User: The target is ATP synthase subunit delta from Mycoplasmatota.

Target sequence: MRTSNHAKALFELAKEANKIDLIQYQFESFKEELKVMNTWIEMMDSPMLLASEKIKKIDALGYDVLFLSFLKMLTEKNQMHAIFDIFSQWNKRVRTYLKIAHVNIISAKHISKEVETRLQEAIQKTFPHHSVSLHMHVDKHLIGGIKVIYQGQALDRSVARELEELYQML

Starting binder sequence: SDEEIDRIISDFTDELIEVVDEALESGKKTDREVYRELLEVKERYIKEHGLEGDPDVIFILEVLVGVPFPAFIVRRKQQ

Structure prediction before any mutation:
């Protein structure tokens, strides 16, 4: 809930400023930098570092003032640890705005290109106001069946799900 | 034939969309009721078109049931 509110606020500000593409690029770059900055998030949420020092470290990233201000607000609230969840929520809003529907299909078995092509064409009808981006994945842990994910909503029709439900009833 | 299969898939998809659109317009159906209706359409299409022996087509219909339902949930939240 709170991460969704942060992502919404950033998105609305970026939209008003015509900076959605810029902020998306910078957010992606920041996410990649965090992978090699081992303790950075912990430092930004730590009471052991002065607020002025946190702000200097954020300014050193060199991003647009809108994104830097957002990061400063997060560290001030000790919520930098939620940055990846905020990014996920930000991406959902940007994808809707750009009218791209990302559909993830997880299957127990490899899917032929012919089947994938037919799925792409059929799924497009479900999203007449979007351009569908279909992402096919194989996960043998499903045992059989499929799982479909769209904007964080999932329908799990796997054999593994059925077995799990049976075990819970025992 | 490939053309007949493509038409069956297209008609099936149109019917799933109609189920979802009607449910959104009425606001009277639970998530479970909508999901059950989508499954019933799939079972009817398999039987009426004799698709029991076509595992690739059955798989396609199975996936297509799985798309409109998450889309329905998202669309309802946006209302």
């Amino acid at each position: 809930m709170r991460t969704s509110n942060h992502a919404k606020a950033l998105f609305e500000l970026a939209k008003e400023a015509n900076k959605i593409d810029l902020i998306q690029y910078q957010f992606e770059s920041f996410k990649e930098e965090l992978k090699v900055m081992n303790t950075w998030i912990e430092m930004m949420d730590s009471p052991m570092l002065l607020a002025s020092e946190k702000i200097k470290k954020i300014d050193a990233l060199g991003y647009d003032v809108l994104f830097l201000s957002f990061l400063k607000m997060l560290t001030e609230k000790n919520q930098m640890h939620a940055i990846f969840d905020i990014f996920s929520q930000w991406n959902k809003r940007v994808r809707t705005y750009l009218k791209i529907a990302h559909v993830n299909i997880i299957s127990a078995k490899h899917i032929s290109k012919e089947v994938e092509t037919r799925l792409q064409e059929a799924i497009q009808k479900t999203f007449p106001h979007h351009s569908v981006s279909l992402h096919m994945h194989v996960d043998k842990h499903l045992i059989g069946g499929i799982k479909v994910i769209y904007q964080g909503q999932a329908l799990d029709r796997s054999v593994a799900r059925e077995l799990e439900e049976l075990y819970q009833m025992l | 034939s490939d053309e007949e299969i493509d038409r069956i898939i297209s008609d099936f998809t149109d019917e799933l969309i109609e189920v979802v659109d009607e449910a959104l317009e009425s606001g009277k159906k639970t998530d479970r009721e909508v999901y059950r209706e989508l499954l019933e359409v799939k079972e009817r299409y398999i039987k009426e078109h004799g698709l029991e022996g076509d595992p690739d087509v059955i798989f396609i219909l199975e996936v297509l049931v799985g798309v409109p339902f998450p889309a329905f949930i998202v669309r309802r939240k946006q209302q």

All structures here are computed rather than measured, as is every verdict on whether binding gains, loses or holds.

The first step is E62Q, in the binder's third helix, where Glu62 forms a salt bridge with target Arg157. What happens?

Advisor: Predicted binding is about the same, so the starting design remains the incumbent. Neutral Gln62 rests against target Ile146, and binder Tyr35 loses its hydrogen bond to Arg157. The salt bridge appears dispensable, or the new contact offsets its loss.

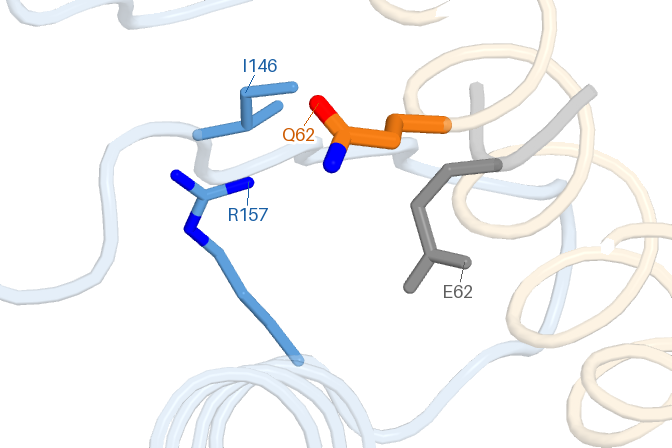
E62Q beside target Ile146 and Arg157, with the old side chain gray, the new one orange and target residues blue. Dashes in these pictures mark polar contacts in a single prediction; the text follows the consensus of the predictions, so the two can differ.

User: What about S10E with E62G? Ser10, in the first helix, hydrogen-bonds to target Lys125, and Glu62 pairs with Arg157.

Advisor: This pair is predicted to bind worse and is dropped. Glu10 forms a salt bridge with Lys125, but Gly62 only grazes target Ile146, and binder Leu64 and Pro70 lose hydrophobic contacts. Glycine may loosen the helix, though either substitution could be responsible.

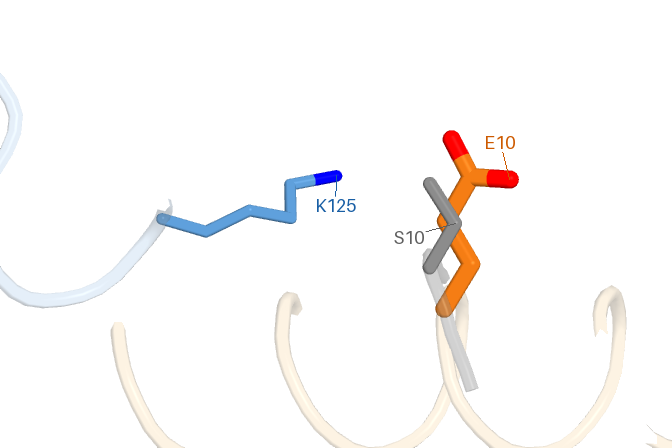
S10E with target Lys125.

User: Next come E33Q and P68A. Glu33, in the second helix, has no lasting target contact, and Pro68, in the third, just brushes target Thr126.

Advisor: The modelled interface improves greatly, making this the new incumbent. Neither new residue touches the target consistently, and binder Val67 loses contact with Thr126, so the contacts don't explain the gain. Replacing proline, which lacks a backbone amide hydrogen, may steady the third helix, but its effect cannot be separated from that of E33Q.

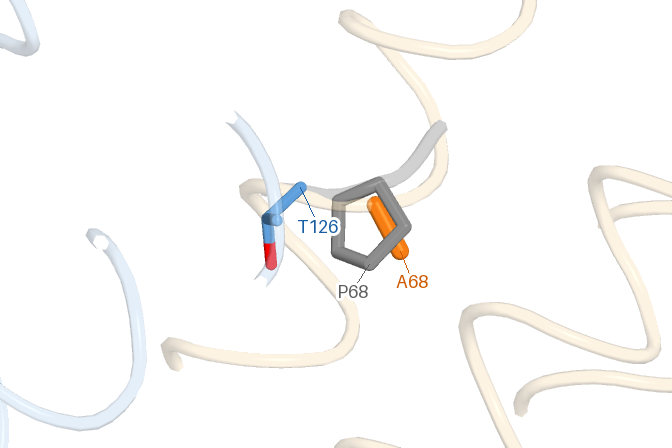
P68A with target Thr126.

User: And D14E with V74K? Asp14, in the first helix, forms a salt bridge with target Lys125. Val74, late in the third, lies against target Tyr150, Gln151 and Gln153.

Advisor: That design is predicted to bind far more weakly and is set aside. Lys74 trades those contacts for a salt bridge with target Asp21. Glu14 keeps its charge but finds no stable partner, while binder Thr13 and Ile17 come away from Lys125. Disturbing both patches probably costs more than the new bridge returns.

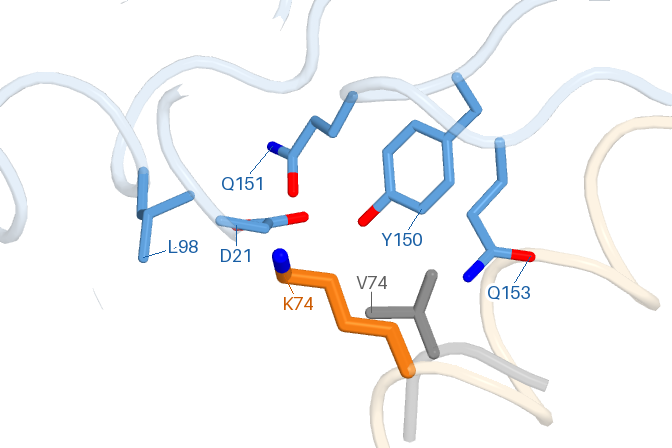
V74K with target Asp21, Tyr150, Gln151 and Gln153.

User: How do D14Q and P70N fare? Asp14 pairs with target Lys125, and Pro70, in the third helix, touches target Gln153 and Leu155.

Advisor: They are expected to hurt, so the incumbent stays. Asn70 hydrogen-bonds to the backbone of target Val148 and Gln153 and meets Tyr150. Gln14 makes no lasting contact, and binder Thr13 and Ile17 again leave Lys125. The loss could come from that release or from burying a polar amide among hydrophobic side chains.

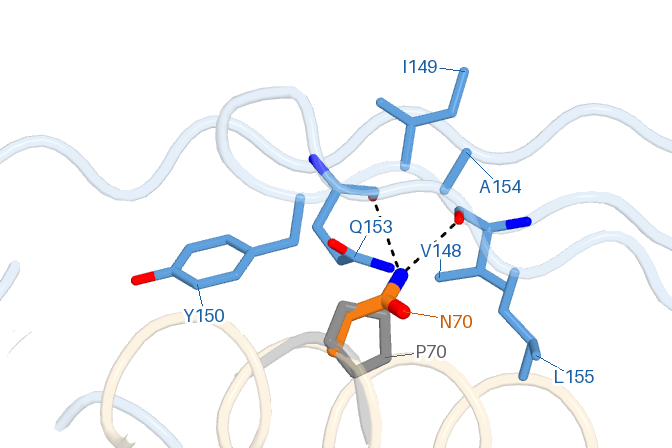
P70N with target Val148, Tyr150, Gln153 and Leu155.

User: Take F59Y with G66A, both in the third helix. Phe59 sits against target Ser107, Ile111, Val115 and Ile146, while Gly66 skims Val148 and Leu155.

Advisor: Binding is predicted to hold steady, and neither is kept. Tyr59 retains the hydrophobic contacts and hydrogen-bonds to Ser107, and Ala66 reaches Ile146 and Val148. Binder Glu62 loses its bridge to target Arg157, so small gains and losses may cancel.

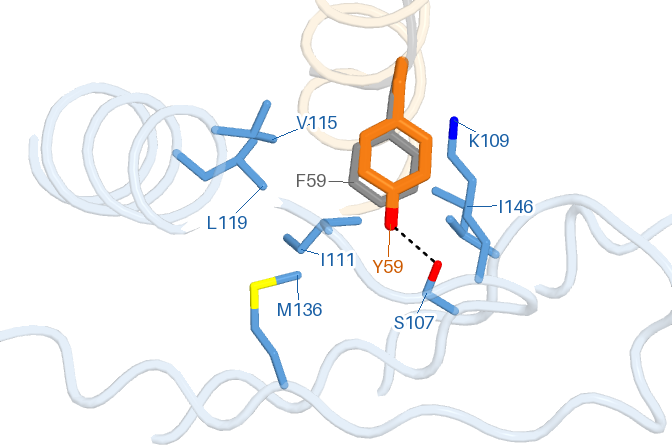
F59Y with target Ser107, Ile111, Val115 and Ile146.

User: What do E62I and V63I do? Glu62 touches target Ile146 and pairs with Arg157. Its neighbor Val63 nestles among target Ile105, Leu119 and Ile146.

Advisor: The modelled interface deteriorates, and both are discarded. Ile63 keeps the same partners and Ile62 still meets Ile146, but the salt bridge goes, as does binder Tyr35's hydrogen bond to Arg157. E62Q tolerated those losses, so crowding at position 63 or helix strain from the added isoleucine at 62 seems likelier.

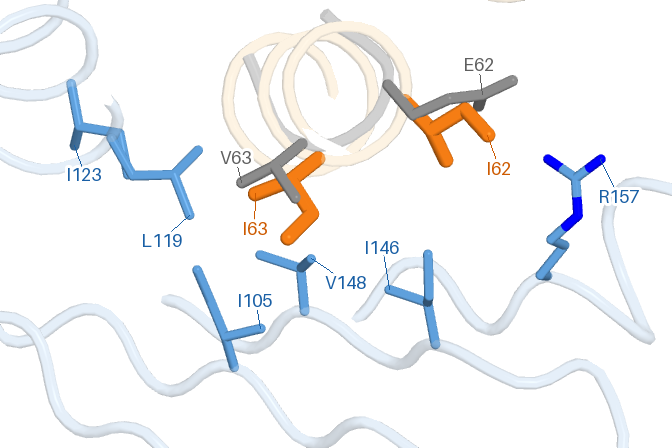
V63I and E62I with target Ile105, Leu119, Ile146 and Arg157.

User: Suppose D14N comes with F69R. Asp14 pairs with target Lys125, and Phe69, in the third helix, leans on target Leu155.

Advisor: No real change in binding is predicted, and the incumbent stands. Arg69 still lies against Leu155, presumably through its hydrocarbon stem. Asn14 has only a faint contact with Lys125, yet binder Thr13 and Ile17 keep theirs. Preserving that packing may matter more than the charge at position 14.

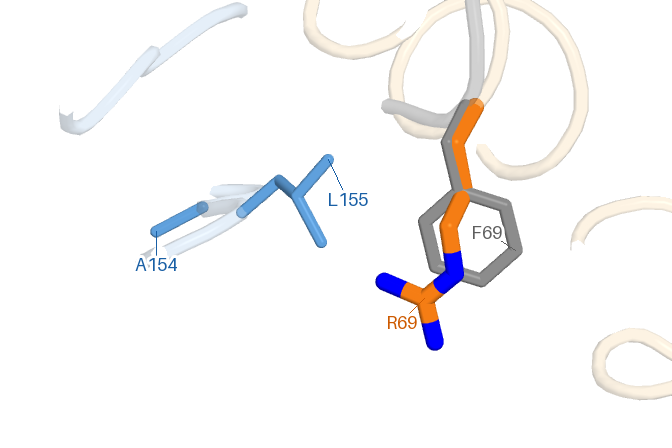
F69R with target Ala154 and Leu155.

User: What about D31P? Asp31, in the second helix, has no regular contact with the target.

Advisor: It is expected neither to help nor to hurt, and is not adopted. Pro31 also stays clear of the target, though binder Leu64 loses contact with target Leu119. Proline is probably tolerated because this position lies near the start of its helix.

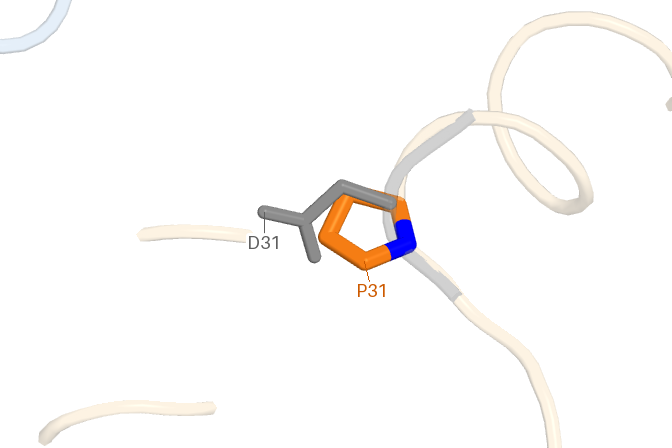
D31P, with no target residue close enough to be drawn.

User: Now V67H and P70Y, in the third helix. Val67 touches target Ile123 and Phe127, and Pro70 touches Gln153 and Leu155.

Advisor: Predicted binding is much worse, so both are rejected. His67 adds hydrogen bonds to target Thr126 and Tyr150, and Tyr70 meets Tyr150, Leu155 and Leu163. But the binder shifts, losing the contacts of its Ile17 with target Lys125 and its Tyr35 with Leu155. Together, the rings may be too bulky for the original fit.

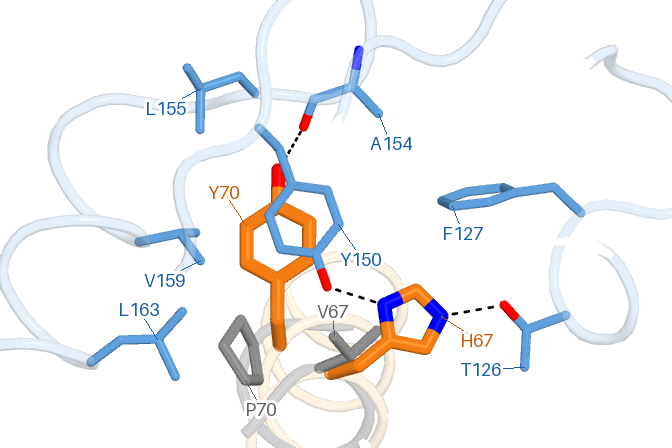
V67H and P70Y, the old binder laid onto the new pose, with target Thr126, Phe127, Tyr150, Leu155 and Leu163.

User: And P70L alone, replacing the proline that touches target Gln153 and Leu155?

Advisor: This design is predicted to bind more tightly and becomes the incumbent. Leu70 spreads across target Val148, Ile149, Tyr150, Gln153, Ala154 and Leu155. It probably covers these strands more fully while suiting a helix better than proline. The gain comes despite binder Glu62 losing its bridge to target Arg157.

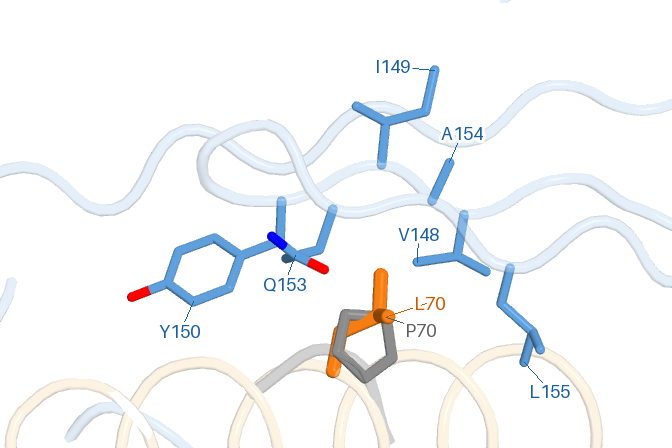
P70L with target Val148, Ile149, Tyr150, Gln153, Ala154 and Leu155.

User: How about V63Y with A71V, both in the third helix? Val63 sits among target Ile105, Leu119 and Ile146, and Ala71 touches Phe127.

Advisor: The pair is expected to hurt and is not carried forward. Tyr63 adds target Val148 and a hydrogen bond to the Ile106 backbone, and Val71 adds Thr126. However, binder Phe59 loses target Met136 and Ile146, suggesting that the extra bulk displaces existing packing.

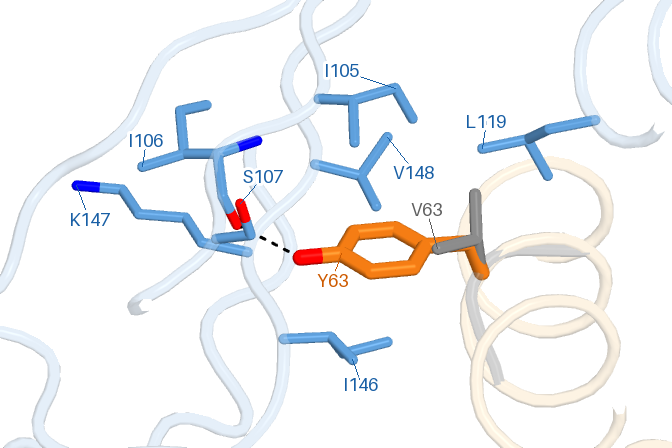
V63Y with target Ile105, Ile106, Leu119, Ile146 and Val148.

User: What does D6E do? Asp6, in the first helix, forms a salt bridge with target Arg118.

Advisor: The modelled interface is about as good as before, so Asp6 stays. Glu6 preserves the bridge but comes near the like charge of target Glu121. The longer side chain seems to offer no net benefit.

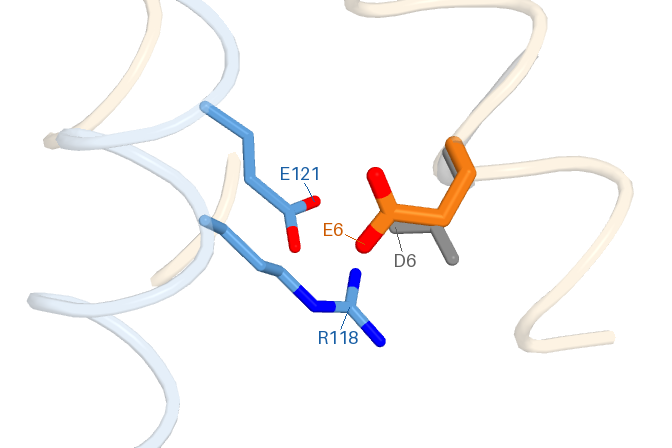
D6E with target Arg118 and Glu121.

User: And D6N with S10A? Asp6 pairs with target Arg118, and Ser10 hydrogen-bonds to Lys125.

Advisor: Predicted binding is essentially unchanged, as is the incumbent. Asn6 hydrogen-bonds to Arg118, while Ala10 makes only a glancing contact with Lys125. Neither the charge nor the hydroxyl looks essential, perhaps because water competes for such polar contacts.

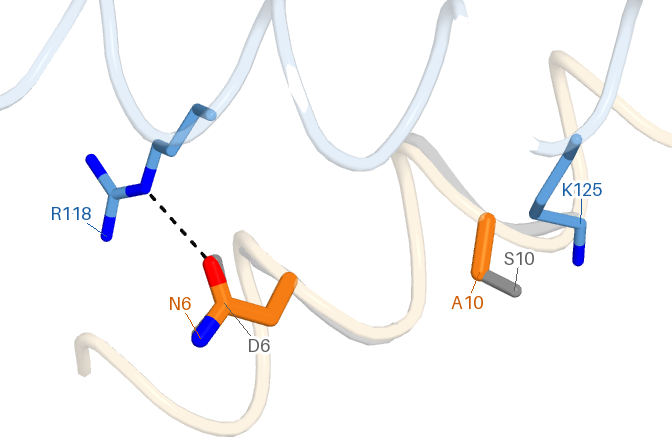
D6N and S10A with target Arg118 and Lys125.

User: Consider D6G with L70V. Asp6 pairs with target Arg118, and Leu70 covers the target from Val148 to Tyr150 and Gln153 to Leu155.

Advisor: These are predicted to bind about as well, and are not kept. Gly6 hardly reaches Arg118, though binder Asp2 gains a backbone hydrogen bond with it. Val70 retains Val148, Tyr150, Gln153 and Leu155, so a smaller hydrophobic side chain apparently suffices.

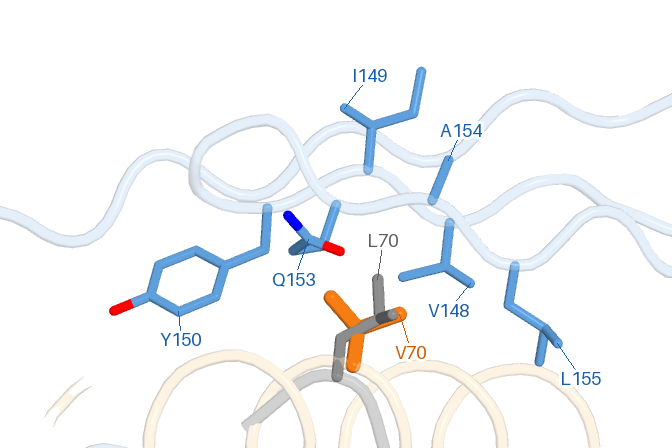
L70V with target Val148, Tyr150, Gln153 and Leu155.

User: What about I17F with E62R? Ile17, in the first helix, rests on target Lys125 and Thr126, while Glu62 now only brushes Ile146.

Advisor: The result is predicted to bind more weakly and is dropped. Phe17 keeps only Thr126, and Arg62 lies against Ile146. Binder Thr13, Leu64 and Ala71 lose target Lys125, Leu119 and Phe127, respectively. The ring may pry the helices apart, or a positive charge may be unwelcome near target Arg157.

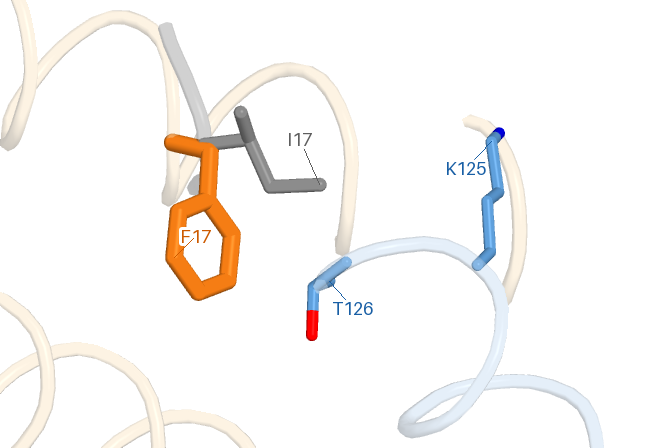
I17F with target Lys125 and Thr126.

User: How do D14Q and A71W fare together? Asp14 pairs with target Lys125, and Ala71 touches Phe127.

Advisor: The modelled interface deteriorates, leaving the incumbent in place. Trp71 meets target Thr126 and Phe127, but Gln14 has no lasting partner, and binder Thr13 and Ile17 lose Lys125. That release recurs with each longer side chain tried at position 14, so tryptophan may not be the cause.

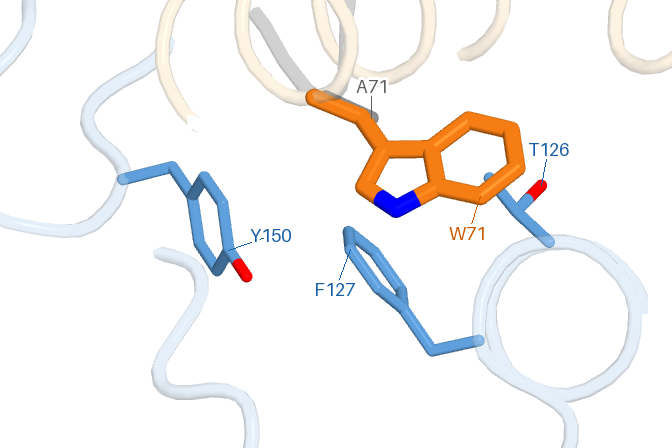
A71W with target Thr126, Phe127 and Tyr150.

User: And Y35H with F59L? Tyr35, in the second helix, touches target Leu155 and hydrogen-bonds to Arg157. Phe59 contacts target Ser107, Ile111, Val115, Met136 and Ile146.

Advisor: This combination is predicted to bind better and takes over as the incumbent. His35 keeps only Leu155, and Leu59 only Ile111. Meanwhile, binder Leu39 meets target Arg157 and Glu62 settles against Ile146. Smaller side chains may let their neighbors sit closer, though neither substitution can be credited alone.

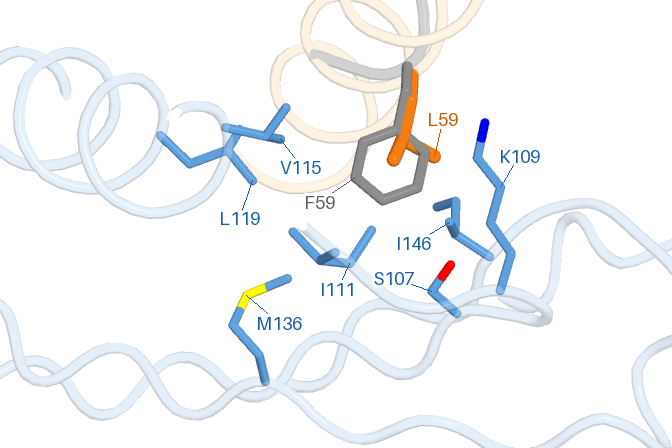
F59L with target Ser107, Ile111, Val115, Met136 and Ile146.

User: Which design is best overall?

Advisor: It is the one carrying E33Q, Y35H, F59L, P68A and P70L, which is predicted to bind far better than the start.

Its sequence is: SDEEIDRIISDFTDELIEVVDEALESGKKTDRQVHRELLEVKERYIKEHGLEGDPDVILILEVLVGVAFLAFIVRRKQQ

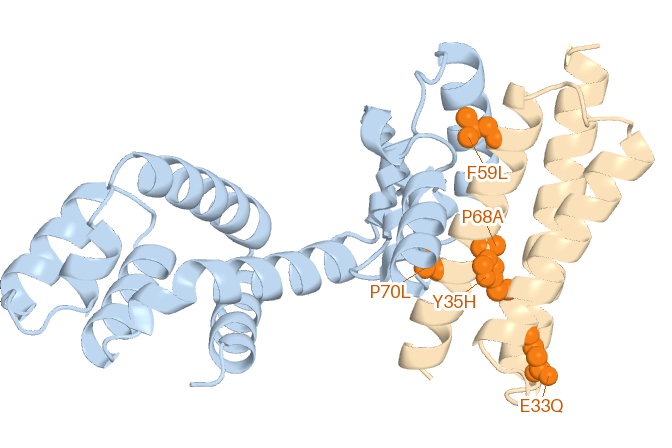
The final complex, with the target pale blue, the binder pale orange and side chains that differ from the start as orange spheres.

User: What does this target want from a binder?

Advisor: The predictions favor a helix presenting modest hydrophobic side chains. Binder Ile60, Val63, Leu64 and Val67 cover the patch around target Ile105, Leu119, Ile123 and Ile146, and Ala71 meets Phe127. Position 70 does well with leucine or valine against the strands bearing target Val148, Tyr150 and Leu155, with binder Val74 alongside. Histidine at 35 with leucine at 59 is favored, as is glutamine at 33 with alanine at 68.

On the first helix, the predictions favor keeping binder Thr13 and Ile17 against target Lys125, with a short aspartate or asparagine at 14. Individual salt bridges to target Arg118, Lys125 and Arg157 look dispensable.

They argue against extra bulk at binder positions 17, 63, 67 and 71, tyrosine or asparagine at 70, lysine at 74, longer residues at 14, and glycine, isoleucine or arginine at 62, although each of these is seen only in a pair. New hydrogen bonds and salt bridges do not appear to make up for disturbed packing.